Interviewer: How does a binder grip a strand-rich surface that mixes exposed hydrophobic side chains with charged ones? That is the problem a DUF3122 domain-containing protein from Cyanobacteriota poses.

The target: MARFRQKLMIWLSVLLLTTCFFAQPSLAAYDVIANHPDEPFRSVLFRSKQSLRDRSGNSWQVVVFRYGSPEGLTPVTLRLVGFPGIVTFRHPQDLTLTSEARSWQAAERPTPQTAVPNVGEYDLTKIVQQLPIGGSLKLRLPLDDRSEVLRVPGFVVQEWQQVARAEP

The starting minibinder: MKEVEAIFYDPKFNEYRVRLDGKRYVLSVLENPKIKLYLAILVDSKDRILPLAPHAEIDDDGNLTRLEDLDGEEYRIKLKR

Folding the sequences together gives this model.
Amino acid sequence: MARFRQKLMIWLSVLLLTTCFFAQPSLAAYDVIANHPDEPFRSVLFRSKQSLRDRSGNSWQVVVFRYGSPEGLTPVTLRLVGFPGIVTFRHPQDLTLTSEARSWQAAERPTPQTAVPNVGEYDLTKIVQQLPIGGSLKLRLPLDDRSEVLRVPGFVVQEWQQVARAEP
Amino acid sequence: MKEVEAIFYDPKFNEYRVRLDGKRYVLSVLENPKIKLYLAILVDSKDRILPLAPHAEIDDDGNLTRLEDLDGEEYRIKLKR
């Protein structure tokens, strides 16, 4: 009796953890952050943030963001953060995005004086609304030693498109 | 000794608002199950990524329990102010 109830509790706990892991859809597609007092050009931040895995099984933080400012909206930026010592981005190099037979290029946005080898930033402004939400989008990551593939689910692409359409 | 104060946790983005040496940052943790490591990603108020804090640990309740710098020196974690 007690061992059966304990095993059932463990099984239900494993199921719950698994469900929570796979059932964490983003209900909010983006974030809004108030302007920081010491940054006069940052009034509102619109952001999508996801943890995704590449084809090699390594994890990436994938952020798409845009700021509202007194002069309008900044470019839609895609930031990719990988693990130091595992990945280093090749520079200069644009990002290639593909879906089936279509291909897009996102211009590199290098951080000037604080560039981090495992961080890549790309301008999605011109292409983000063209990206498919029904098919699997692939990012061909331009690493110094290889071309790695990162799949982006359709709901994440939808978040990017919402960030791009956000208004202050 | 380096000190990090965890101000609050934002479960929507799995992020911590932290104060490190008197300055505010957003800290997020990226888990890589392939290599069984956690990466701490710190973003300052100008949306710049710091030269990395290479390791963070989070307990089952979502509390930040360990943070190391690039030299492997552990930060002293202060919860709530």

Designer: Generally, by covering the greasy patches while giving polar groups partners. All structures and binding effects here are computed, not observed. Each candidate makes substitutions in the incumbent, the best binder so far.

Interviewer: Does V43L strengthen binding?

Designer: No, predicted binding gets far weaker. The binder's Val43, on strand 4, only grazes target Arg79, and with leucine no reliable complex emerges. The larger side chain may fit poorly, but the contacts don't show why.

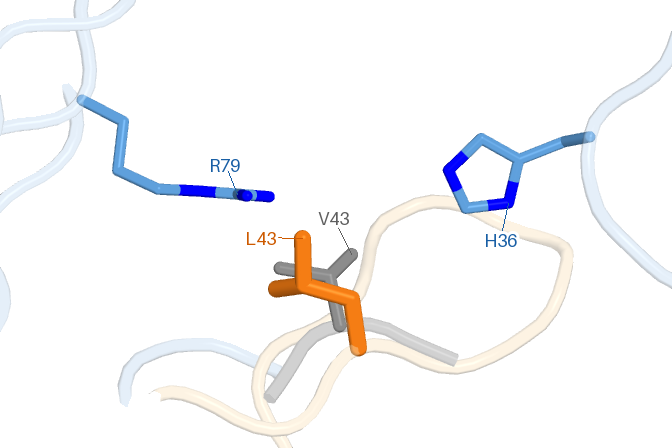
V43L near target His36 and Arg79, with the old side chain gray, the new one orange and target residues blue. Only one of the repeated predictions is pictured each time, with dashes for its possible hydrogen bonds; the discussion ignores those that don't recur across predictions.

Interviewer: Tell me whether E31Q+N32H leaves binding better or worse.

Designer: Far worse, as modelled. On binder strand 3, Glu31 makes a backbone hydrogen bond to target Ser59, while Asn32 hydrogen-bonds to target Asn58 and rests against Ser59 and Phe83. This candidate cannot be placed with confidence. Histidine may crowd that spot, though neither substitution is isolated.

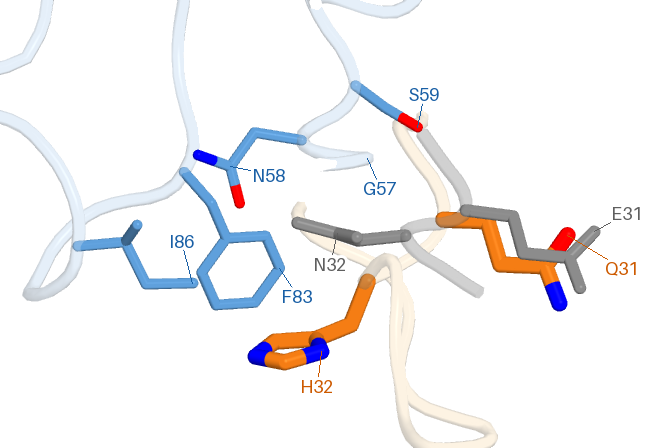
E31Q+N32H with target Gly57, Asn58, Ser59, Phe83 and Ile86.

Interviewer: What's N32Q+L39V+I49T likely to do to binding?

Designer: Diminish it greatly, the prediction says, leaving no dependable docking. Besides lengthening the binder's Asn32, it shortens Leu39, which covers target Phe83 and Pro84, and puts a polar group at loop position 49, against target Arg79 and Val119. Any of these could hurt.

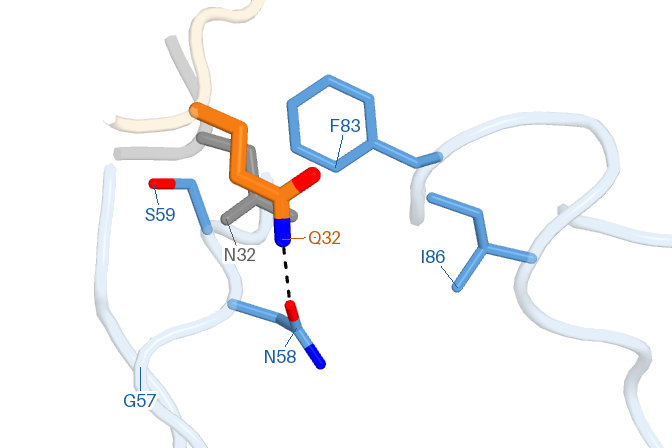
N32Q with target Gly57, Asn58, Ser59, Phe83 and Ile86.

Interviewer: Is binding worse or better with F13Q+K34H?

Designer: Predicted to be far worse, with the binder's placement uncertain. Its Phe13 lies against target Asp31 and Lys49, and its Lys34 hydrogen-bonds to the backbone of target Ser56. Losing the broad aromatic face may matter, but both loops change together.

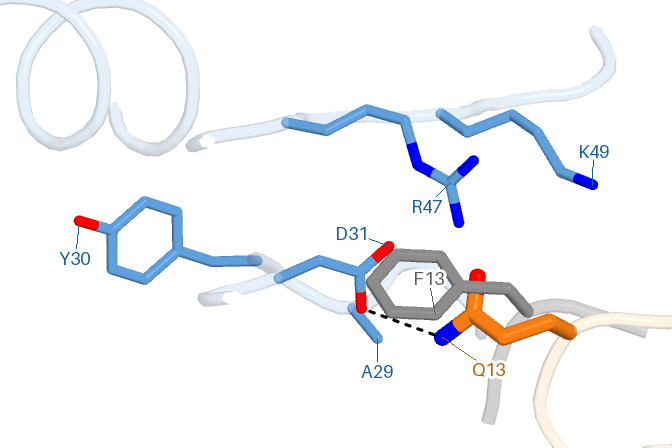
F13Q with target Ala29, Tyr30, Asp31, Arg47 and Lys49.

Interviewer: Does N32I+L52N strengthen binding?

Designer: No, computed binding is far weaker, with no convincing bound arrangement. Isoleucine's side chain cannot keep the hydrogen bond to target Asn58. The binder's Leu52, on strand 5, has no lasting target contact, but asparagine there might unsettle the fold.

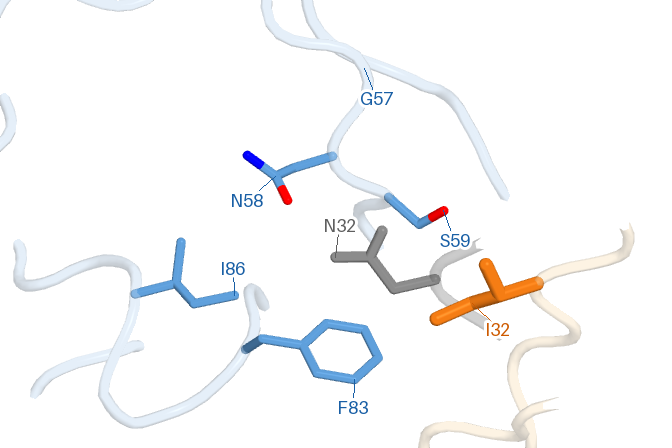
N32I laid onto the incumbent's pose, with target Gly57, Asn58, Ser59, Phe83 and Ile86.

Interviewer: Tell me whether E15K+I49M binds better or worse than the incumbent.

Designer: Far worse in the prediction, which yields no trustworthy complex. The binder's Glu15, on strand 2, forms salt bridges with target Arg47 and Lys49, so lysine probably brings repulsion. Flexible methionine could also sit less well against target Val119. The starting design remains the incumbent.

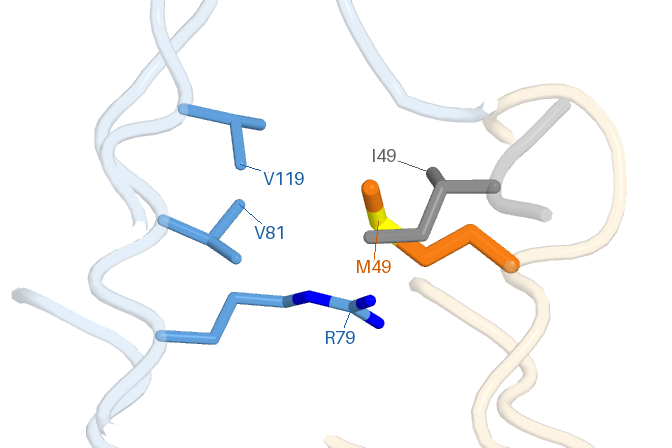
I49M with target Arg79, Val81 and Val119.

Interviewer: What's K34N+L37K likely to do?

Designer: Enhance binding, by prediction, and both substitutions carry forward. The binder's Asn34 keeps lysine's contacts and adds hydrogen bonds to target Arg53 and the Gly57 backbone. Binder position 37 only brushes target Phe83 either way, while the binder's Ile49 gains packing and a backbone hydrogen bond with target Gln113. The added bonds may help, but neither substitution can be credited alone.

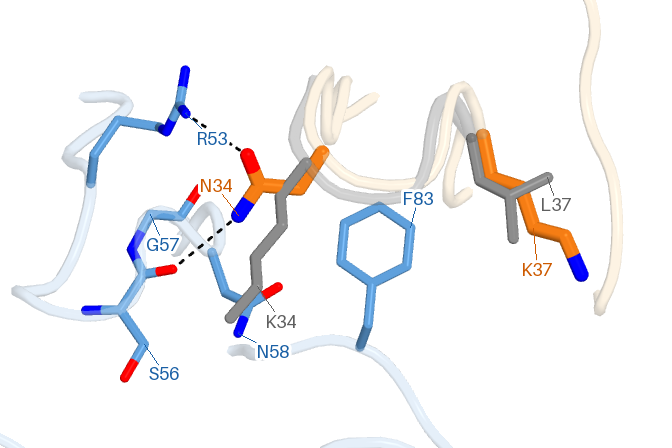
K34N+L37K with target Arg53, Ser56, Gly57, Asn58 and Phe83.

Interviewer: Is binding worse or better with N34K+D47S+P51K?

Designer: Better, as computed, making this the incumbent, even though restoring the binder's Lys34 gives up asparagine's extra bonds. At binder position 47, serine replaces a salt bridge to target Arg79 with a hydrogen bond, keeps the backbone bond, and nestles against target Leu45 and Phe65 instead of Phe65 and Tyr67. A small neutral residue may suit those hydrophobic neighbors. The binder's Ser45 and Lys46 also gain contact with target Glu39, while position 51 stays off the interface. The separate contributions are unresolved.

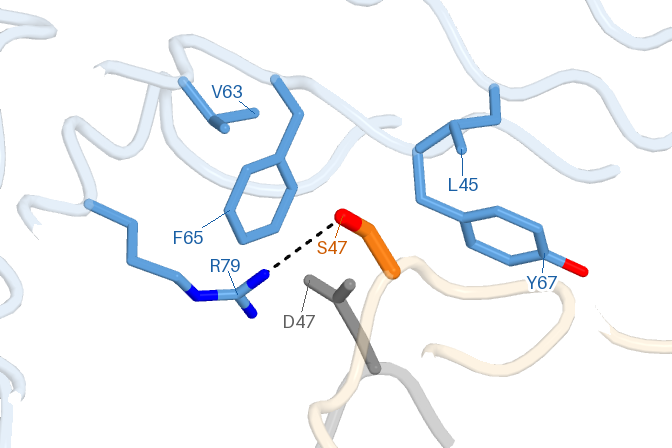
D47S with target Leu45, Val63, Phe65, Tyr67 and Arg79.

Interviewer: Does K34Y+R48S strengthen binding?

Designer: No, modelled binding gets weaker. Tyrosine leans on target Arg53 and Gly57 but loses the hydrogen bond to Ser56. Binder position 48 remains marginal, yet nearby Lys46 loses a salt bridge with target Glu39. The new packing may not repay those polar losses.

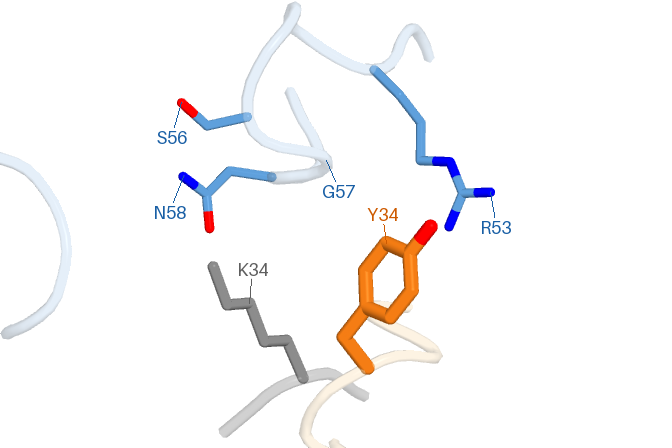
K34Y with target Arg53, Ser56, Gly57 and Asn58.

Interviewer: Tell me whether P54K leaves binding better or worse.

Designer: Worse, by prediction. The binder's Pro54, in a loop, sits against target Pro84, and lysine finds no steady partner. Losing the ring's packing or stiffness plausibly outweighs new contacts from the binder's Arg24 to target Pro37 and Asp38.

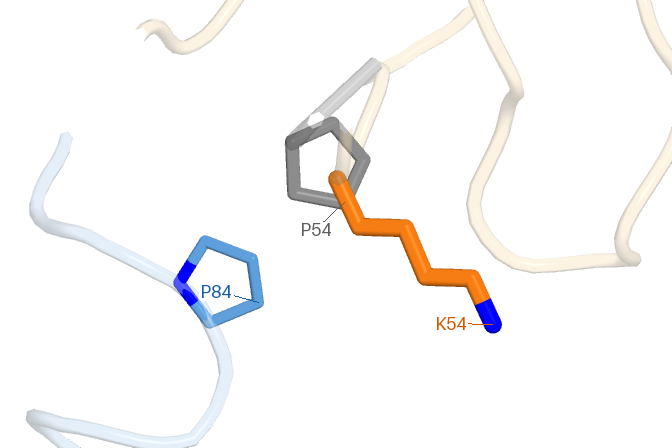
P54K with target Pro84.

Interviewer: What's L67M likely to do to binding?

Designer: It's expected to enhance it, and it joins the incumbent. Neither side chain at this strand 7 position steadily touches the target. The binder's Arg24 gains a backbone hydrogen bond to target Asp38, and its Lys12 leaves target Ala29. The effect seems indirect, and the contacts don't settle its cause.

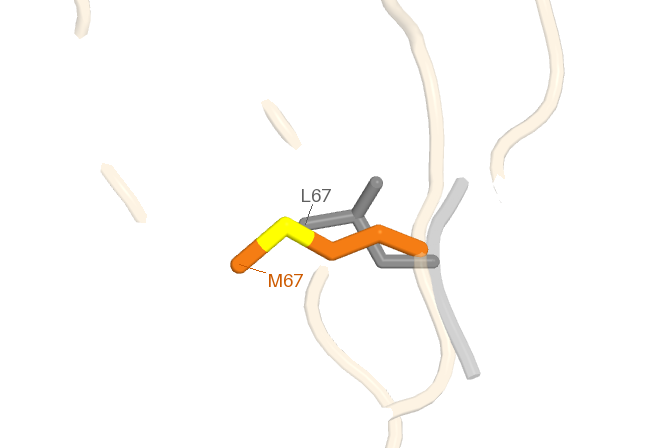
L67M, with no target residue close enough to draw.

Interviewer: Is binding worse or better with R24A+I41N?

Designer: Worse, as modelled. Alanine keeps the backbone bond to target Asp38 but no longer reaches Pro37. On strand 4, asparagine hydrogen-bonds to target Gln61 but forfeits isoleucine's packing against Gln61 and Val81. Apparently the new bond cannot replace the lost coverage.

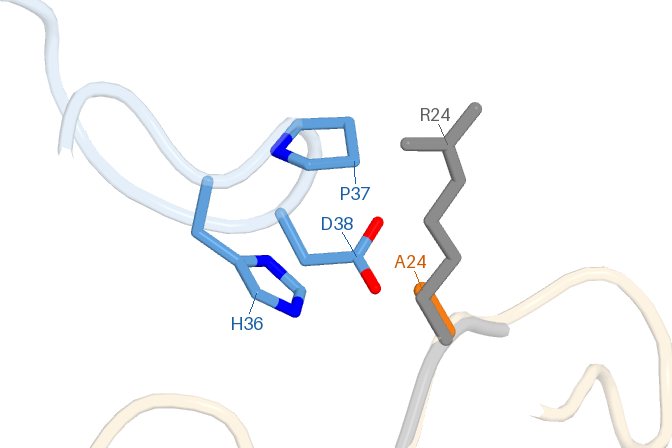
R24A with target His36, Pro37 and Asp38.

Interviewer: Does E31D strengthen binding?

Designer: No, predicted binding stays about the same, so the incumbent stands. Both residues bond to target Ser59 through the backbone, which presumably makes the shortening unimportant.

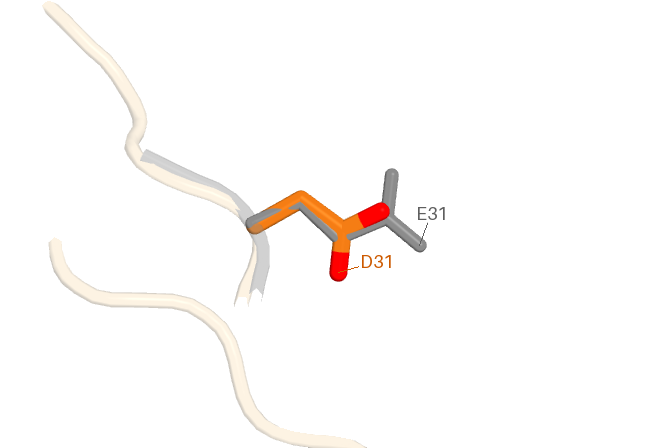
E31D, with no target residue close enough to draw.

Interviewer: Tell me whether L30W+K34S leaves binding better or worse.

Designer: Worse, in the computation. On strand 3, tryptophan retains leucine's contacts with target Ser59, Trp60 and Gln61 but trades Phe83 for Gly82. Serine bonds to the backbone of target Gly57 and Asn58 instead of Ser56. Neighboring contacts shift too, suggesting a poorer local fit from either substitution or both.

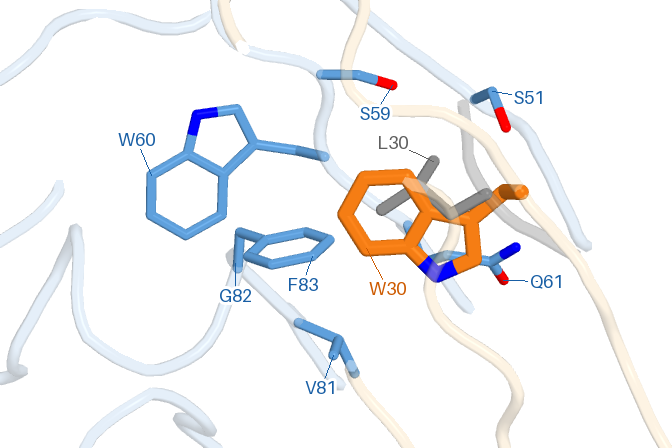
L30W with target Ser51, Ser59, Trp60, Gln61, Val81, Gly82 and Phe83.

Interviewer: What's P54M likely to do?

Designer: Diminish predicted binding. Like lysine, methionine loses target Pro84, so proline's shape seems to matter beyond being nonpolar. Despite gains elsewhere, hydrogen bonds to target Asp38 and Glu39 also disappear.

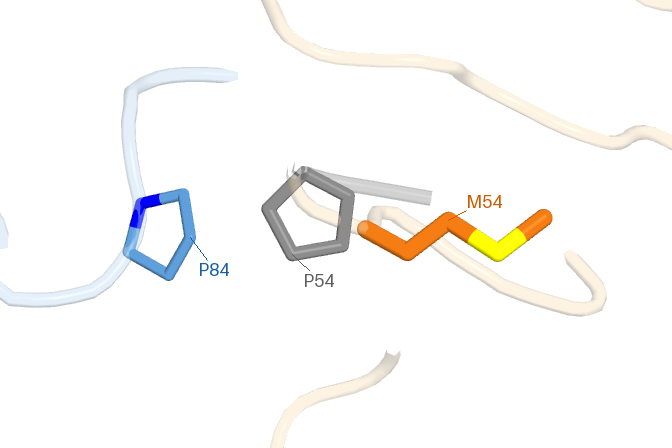
P54M with target Pro84.

Interviewer: Which design is best overall?

Designer: The one carrying L37K+D47S+P51K+L67M, predicted to bind far better than the start, with a confidently modelled interface.

Its sequence: MKEVEAIFYDPKFNEYRVRLDGKRYVLSVLENPKIKKYLAILVDSKSRILKLAPHAEIDDDGNLTRMEDLDGEEYRIKLKR

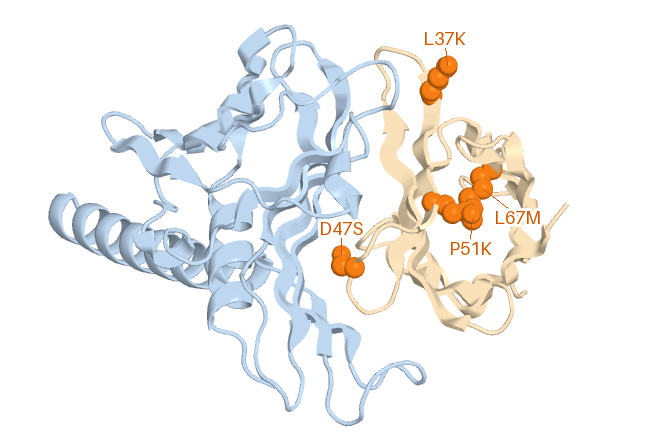
The final complex, target pale blue and binder pale orange, with side chains that differ from the start as orange spheres.

Interviewer: What does this target want from a binder?

Designer: The predictions favor aliphatic binder residues at 30, 35, 39 and 41 over target Val81, Phe83, Pro84 and Ile86, with proline at 54 alongside. Around them, they favor keeping the binder's aromatic Phe13 against target Lys49, acidic Glu15 facing target Arg47, and hydrogen-bonding Asn32 and Lys34 or Asn34 along target Ser56 to Asn58. The best design also has a small, neutral Ser47 beside target Arg79, and its own Met67 away from the interface.

They disfavor lysine or methionine at binder position 54. Less certainly, since these substitutions come in combinations, they disfavor reversing the charge at 15, replacing Asn32, enlarging Leu30, and trading hydrophobic packing for polar side chains.